Researcher: The target is the probable chemoreceptor glutamine deamidase CheD from a Cloacimonadota bacterium.

Target sequence: MLDSYRKKVKIADVVIGESPVILTTYGLGSCVAVMVYDPVAKVGGMNHFLLPHASPAKKNDNQAKFSDTGISMLIEKVEELGARKERLVAKIAGGANMFPSLTKNAIGQKNIDAALKVLKEQGIRVLSSDIGGNWGRSVDFDLSNGMVTVRSYRAGVKEI

Starting minibinder: MLDMTEEEAEETFEEREEIYEDFLDDIADGSLSAEKLEFAVVDLLDLIVQGLRGNRRVRRFARRMVRRLRRRGYRELADLIARALR

Predicted starting complex, target first:
Amino acid sequence: MLDSYRKKVKIADVVIGESPVILTTYGLGSCVAVMVYDPVAKVGGMNHFLLPHASPAKKNDNQAKFSDTGISMLIEKVEELGARKERLVAKIAGGANMFPSLTKNAIGQKNIDAALKVLKEQGIRVLSSDIGGNWGRSVDFDLSNGMVTVRSYRAGVKEI
Amino acid sequence: MLDMTEEEAEETFEEREEIYEDFLDDIADGSLSAEKLEFAVVDLLDLIVQGLRGNRRVRRFARRMVRRLRRRGYRELADLIARALR
């Protein structure tokens, strides 16, 4: 039953769970993973989004692709599972700029800024982060205790 | 080195492939925003640098993306991908 306790969060996805589920996502470059967690209910979730804002012109886009709509969906889904919004805390990872020649259009930083703005608007405190830099990341989010483990070739393994 | 197994890396690309195809279709019909285009290029480059440079499926897709970008006049972005494949 190990697979039933470990769930993969794909790019452009929102996955929620409760203790002792572990949520894992791979391949964070300029994408950002937002983790929310209710430490009392032991309920949380992750959104792996790739762009900061939904476009009105593309009405059929997956809402989990975007920071603004994806984080809202994440919050709603964890509330449906029993989390209370006032107890939610957040952690974020990703948003790298691995190609400095594209610095003017640093999508990674735009994703970080968008996520922080949405979380602030929602009243959710960010406890820790591992953002920016110029390396790729993968993330494990352990819902039994809220620990986020960030793995990267360049920076090694870090708990946040 | 990769912080994923080879199977995980292949799955990670497969998940992205559909998104990249959608963006390439947007290029074809002129609806693609500059931001989505830059994302598609940067995200693909991220995967190549993280160890998928030699993957046959990734290389074939990247070459197709280079051709489409060049056709639409996005020469600099296409060149970035082409150089990363060398």

All structures and binding effects here are computed estimates that only experiments could confirm.

Is complex formation favoured or disfavoured by the binder substitution R16->V?

Modeller: Strongly disfavoured, the prediction says. R16, in helix 1, rests against target I11 and hydrogen-bonds to the backbone of target G27. With valine, no reliable binding pose emerges, perhaps because its short side chain can neither reach that far nor donate the bond. The starting design remains the reference.

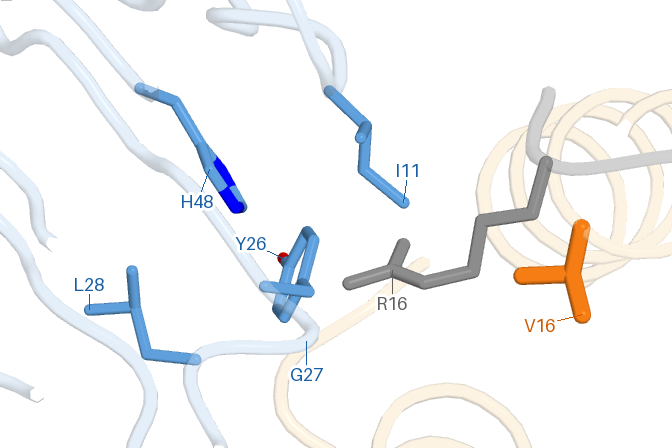
R16->V near target I11, Y26 and G27, with the old side chain gray, the new one orange and target residues blue. The close-ups each come from a single predicted structure, whose polar contacts are dashed; the description keeps to bonds found in a majority of the models.

Researcher: What would you expect K36->R to do to binding strength?

Modeller: Probably nothing. In helix 2, the lysine lies against target L51, whereas arginine hydrogen-bonds to the backbone of target H53. Binder E38 also loses contact with target N105. The gains and losses may cancel, and the reference stays.

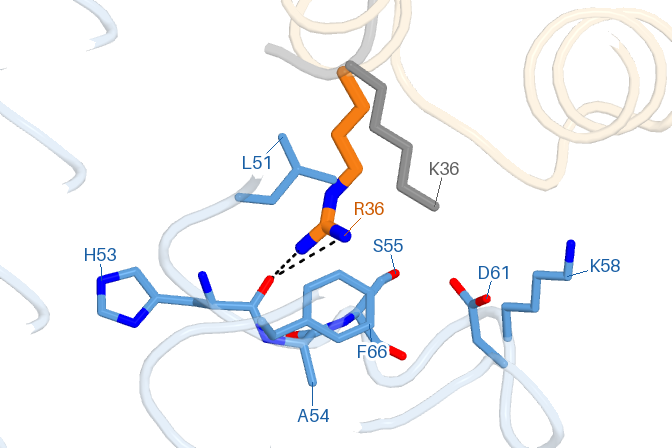
K36->R near target L51, H53 and K58.

Researcher: Predict the consequence of E8->Q/V42->S for target engagement.

Modeller: Probably stronger engagement. Q8, in helix 1, keeps the glutamate's packing and hydrogen bond with target Y26. In helix 2, V42 only grazes the target, while the smaller serine settles against target M98 and F99. Nearby contacts shift, with binder R16 gaining a bond to the target's Y26 backbone and binder D46 losing one to the target's S30 backbone. A closer fit may explain the gain, though neither substitution can take sole credit. This variant becomes the reference.

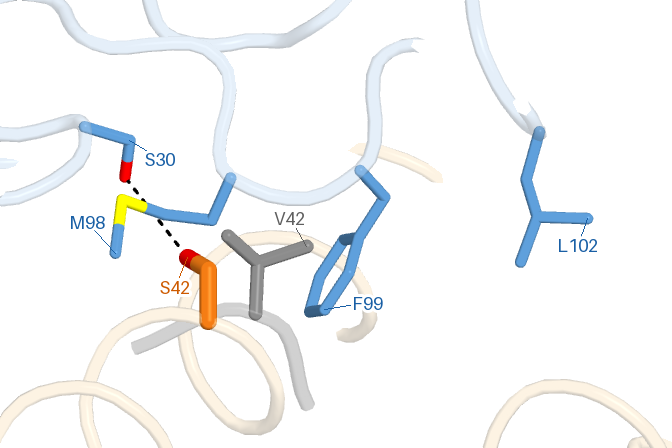
V42->S near target S30, M98, F99 and L102.

Researcher: In which direction does R16->Y/V49->F push binding?

Modeller: Sharply downward in the prediction, with no dependable pose. R16 bonds to the backbone of target Y26 and G27, which a rigid tyrosine is unlikely to reproduce. V49, in helix 2, has no persistent target contact in the reference, and the added bulk of phenylalanine could also contribute. Both are dropped.

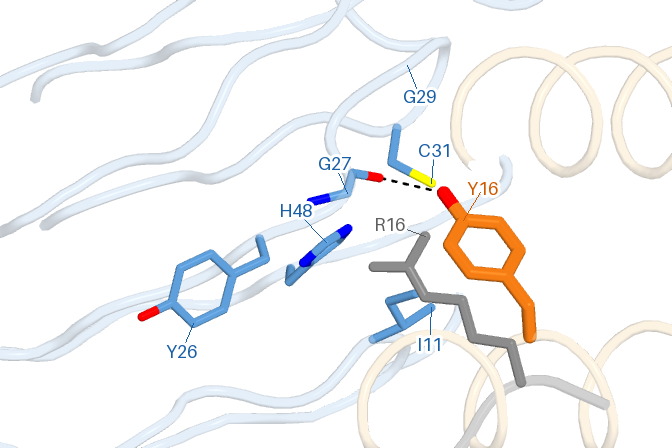
R16->Y near target I11, Y26 and G27.

Researcher: Does K36->D/E38->I compromise binding relative to the reference?

Modeller: Yes, it is predicted to. D36 removes a positive charge near target K58 but gives up most of the packing on target L51. E38, in helix 2, packs against target I107 and hydrogen-bonds to its backbone, while isoleucine merely brushes target T103. Those losses plausibly outweigh any relief of repulsion, so the reference stands.

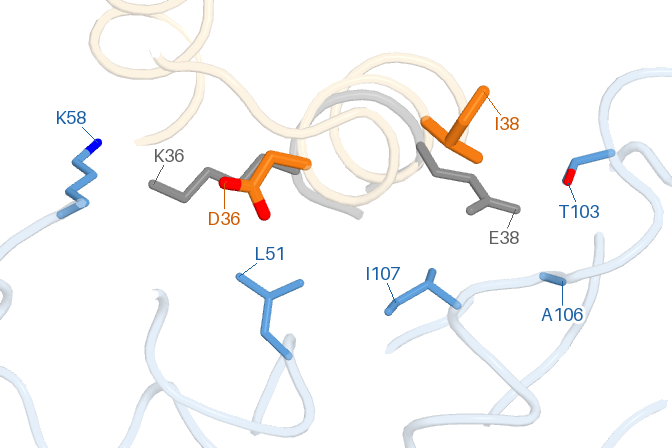
K36->D/E38->I near target L51, K58, T103 and I107.

Researcher: Will the target be bound less tightly after E38->D/S42->V?

Modeller: Yes, much less tightly, by prediction. D38 keeps the charge and touches target N105 and I107, but loses the backbone bond, presumably because it is shorter. Restoring V42 loosens the packing against target M98 and F99. Either could be responsible, and neither is kept.

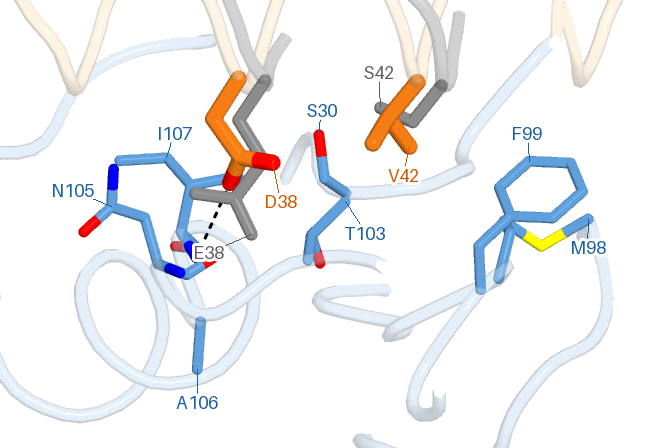
E38->D/S42->V near target M98, F99, N105 and I107.

Researcher: Is complex formation favoured or disfavoured by I19->W?

Modeller: Heavily disfavoured in the model. I19, in helix 1, only skims target I11 and L50, while tryptophan packs against target A12, L50 and K65. However, binder E35 loses its salt bridge to target K110, and binder K36 leaves target L51. The large ring may gain its local contacts by displacing helix 2. The reference is unchanged.

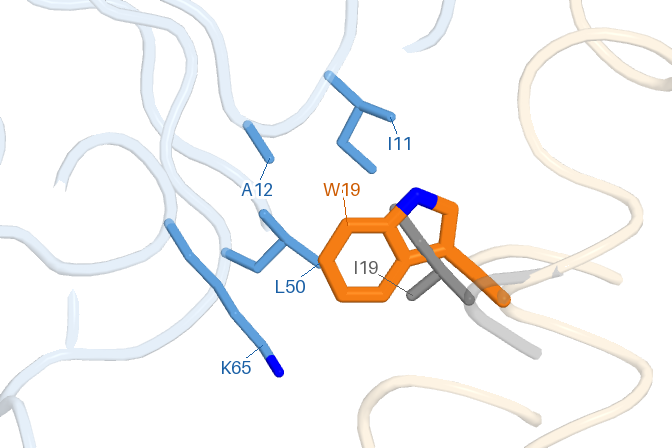
I19->W near target I11, A12, L50 and K65.

Researcher: What effect, if any, do you expect from E38->A/Q50->L?

Modeller: Probably weaker binding. Alanine cannot make the glutamate's bond to the target's I107 backbone and hardly reaches that residue. Position 50, in helix 2, trades a faint contact with target G136 for one with target G27. Position 38 seems the likelier cause, although it is not isolated. The variant is set aside.

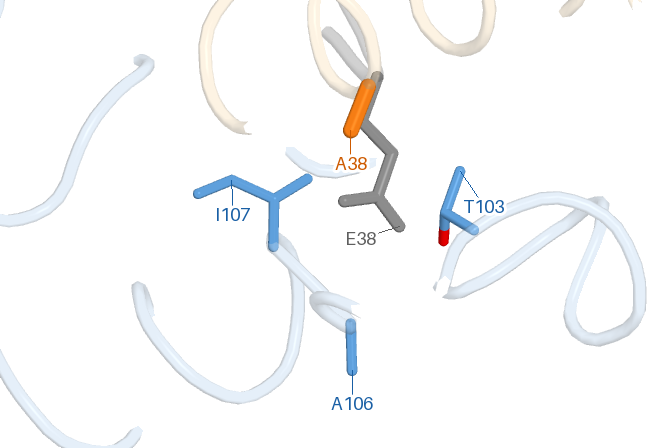
E38->A near target T103, A106 and I107.

Researcher: What is the predicted consequence of D46->M for engagement?

Modeller: Probably stronger engagement. In the reference, D46 in helix 2 lies against target M98 with no hydrogen bond to the target. Methionine keeps that contact and adds target G27 and G29. A flexible, nonpolar chain can lie over the exposed backbone of glycines, and it likely avoids the cost of burying an unpaired charge. This is the new reference.

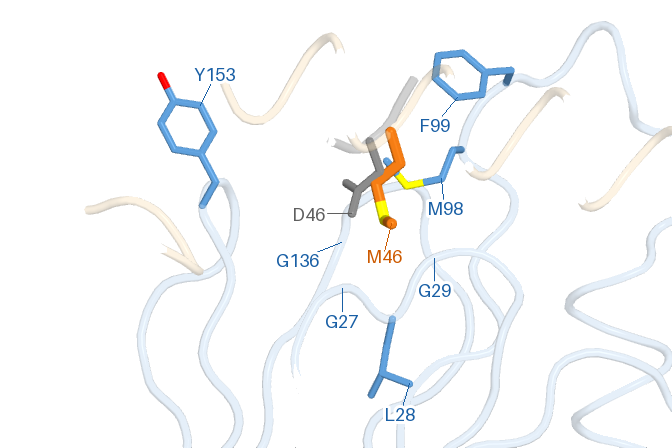
D46->M near target G27, G29 and M98.

Researcher: Which way does R16->Y/F39->R move binding?

Modeller: Far downward, according to the prediction. Y16 holds no lasting contact, so the arginine's backbone bonds are gone. F39, in helix 2, sits against target I11, C31 and L50, whereas R39 touches target L50 and L51, bringing a charge to a hydrophobic patch. Binder F23 and M46 lose packing too. Both substitutions may contribute, and the reference holds.

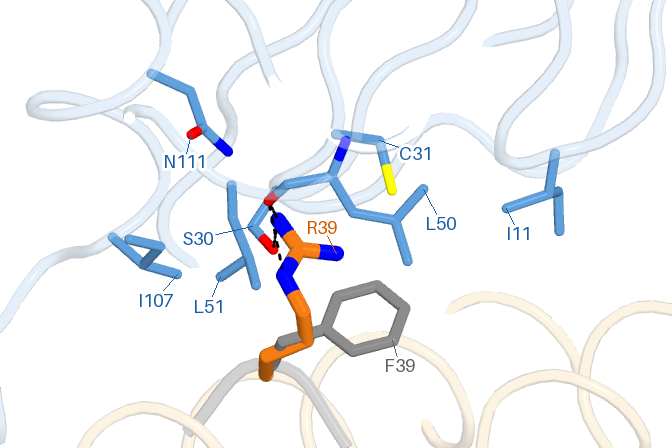
F39->R near target I11, C31, L50 and L51.

Researcher: Does E38->V/M46->D compromise binding?

Modeller: Yes, the predicted loss is large. V38 still packs against target N105 and I107 but cannot form the glutamate's hydrogen bonds to them. D46 gives up target G27 and G29, undoing the earlier gain from methionine. Neither is carried forward.

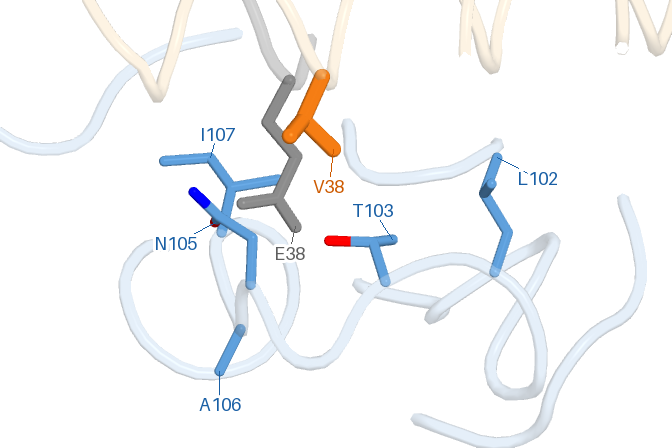
E38->V near target N105, A106 and I107.

Researcher: Is the target held less tightly with E35->L/F39->P?

Modeller: Yes, it is expected to be held far less tightly. E35, in helix 2, packs against target P52 and I107 and forms a salt bridge with target K110; leucine only touches that lysine. P39 contacts target I107 instead of the phenylalanine's hydrophobic patch. Proline also lacks a backbone NH and may distort the helix. The reference stays.

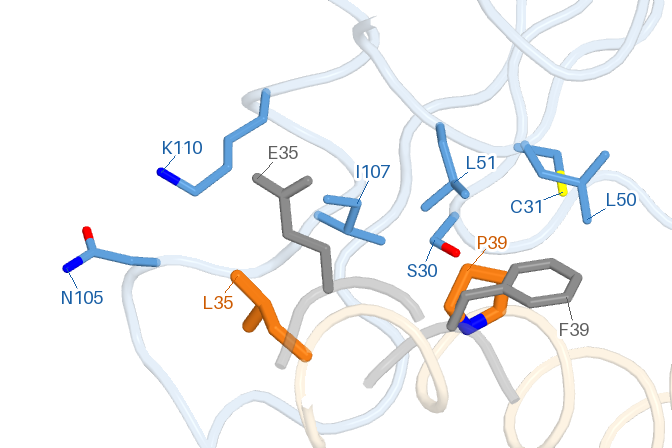
E35->L/F39->P near target C31, L50, I107 and K110.

Researcher: Does E11->M/L77->M favour or disfavour complex formation?

Modeller: Neither; predicted formation is about the same. M11, in helix 1, loses the glutamate's salt bridge to target K8, perhaps cheaply because binder E15 also pairs with that lysine. In helix 4, M77 rests on target L102 just as leucine does. Neither is adopted.

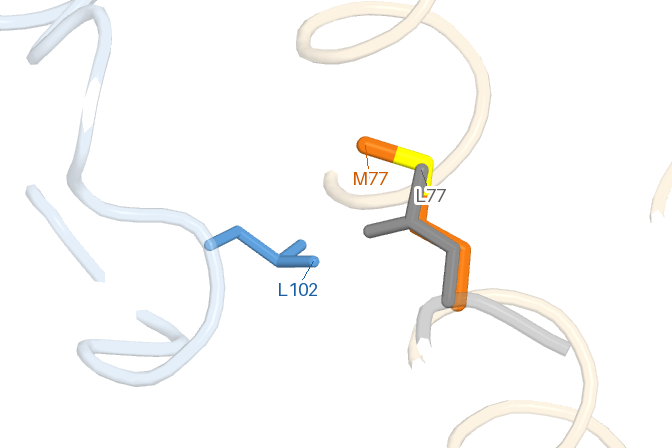
L77->M beside target L102.

Researcher: What would you expect A34->H/L77->M to do to binding?

Modeller: Probably nothing. A34, in helix 2, scarcely meets target N105, and histidine finds no stable partner. M77 again preserves the contact with target L102, suggesting that either nonpolar chain serves. The reference is retained.

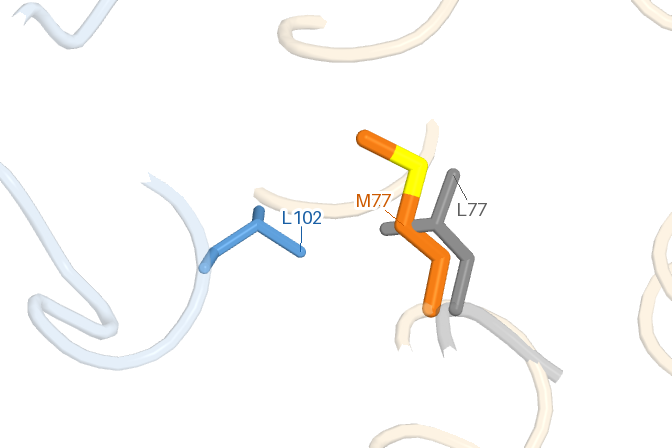
L77->M with target L102.

Researcher: Predict how E15->D affects engagement.

Modeller: Probably no change. E15, in helix 1, forms a salt bridge with target K8 and packs against target K10. Aspartate keeps both and adds a salt bridge to that second lysine. Exposed ion pairs compete with water, which may be why it brings no clear gain. The reference remains.

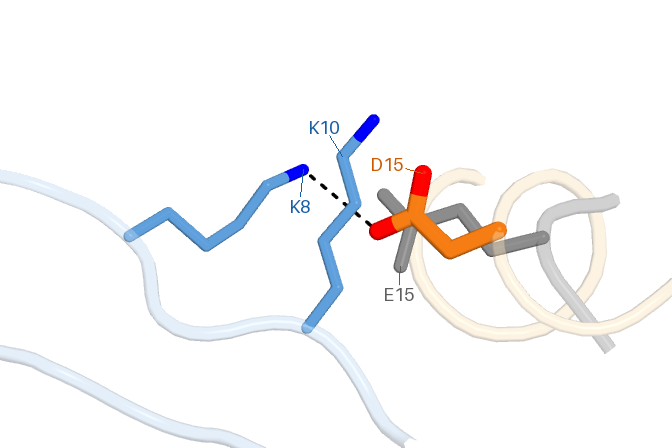
E15->D near target K8 and K10.

Researcher: In which direction does L80->Y push binding?

Modeller: In the prediction, it stays put. L80, in helix 4, touches target L102. Tyrosine keeps that, adds target F99 and hydrogen-bonds to target S101, while binder E38 loses its packing on target N105. The contacts do not clearly explain why the extra packing brings no benefit. It is not kept.

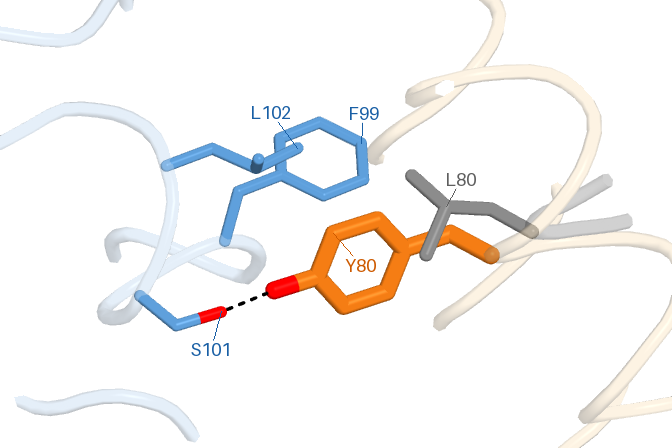
L80->Y near target F99, S101 and L102.

Researcher: Which design is best overall?

Modeller: The one carrying E8->Q/V42->S/D46->M. Its predicted binding is far better than the starting design's, and its interface is modelled with confidence.

Final sequence: MLDMTEEQAEETFEEREEIYEDFLDDIADGSLSAEKLEFAVSDLLMLIVQGLRGNRRVRRFARRMVRRLRRRGYRELADLIARALR

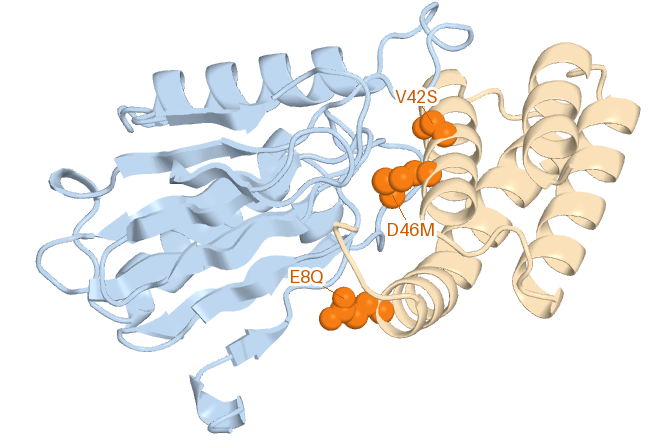
The final complex, with the target pale blue, the binder pale orange and side chains that differ from the start as orange spheres.

Researcher: What does this target want from a binder?

Modeller: The predictions favour long polar side chains that reach the target's loop backbone: R16 for target Y26 and G27, and E38 for target I107. They also favour a nonpolar centre, with F39 against target I11, C31 and L50, and M46 across target G27, G29 and M98. Small S42, together with Q8, is preferred, as is E35 pairing with target K110. Only positions 16 and 46 among these are varied alone, so the others are less certain.

The edges are more tolerant, with little predicted difference for the alternatives tried at binder positions 11, 15, 34, 77 and 80, or for arginine at 36. The predictions argue against replacing R16 or E38, putting tryptophan at 19, placing charge or proline at 39, and leaving an unpaired acid at 46. Extra contacts alone do not ensure better predicted binding, especially when established ones are lost.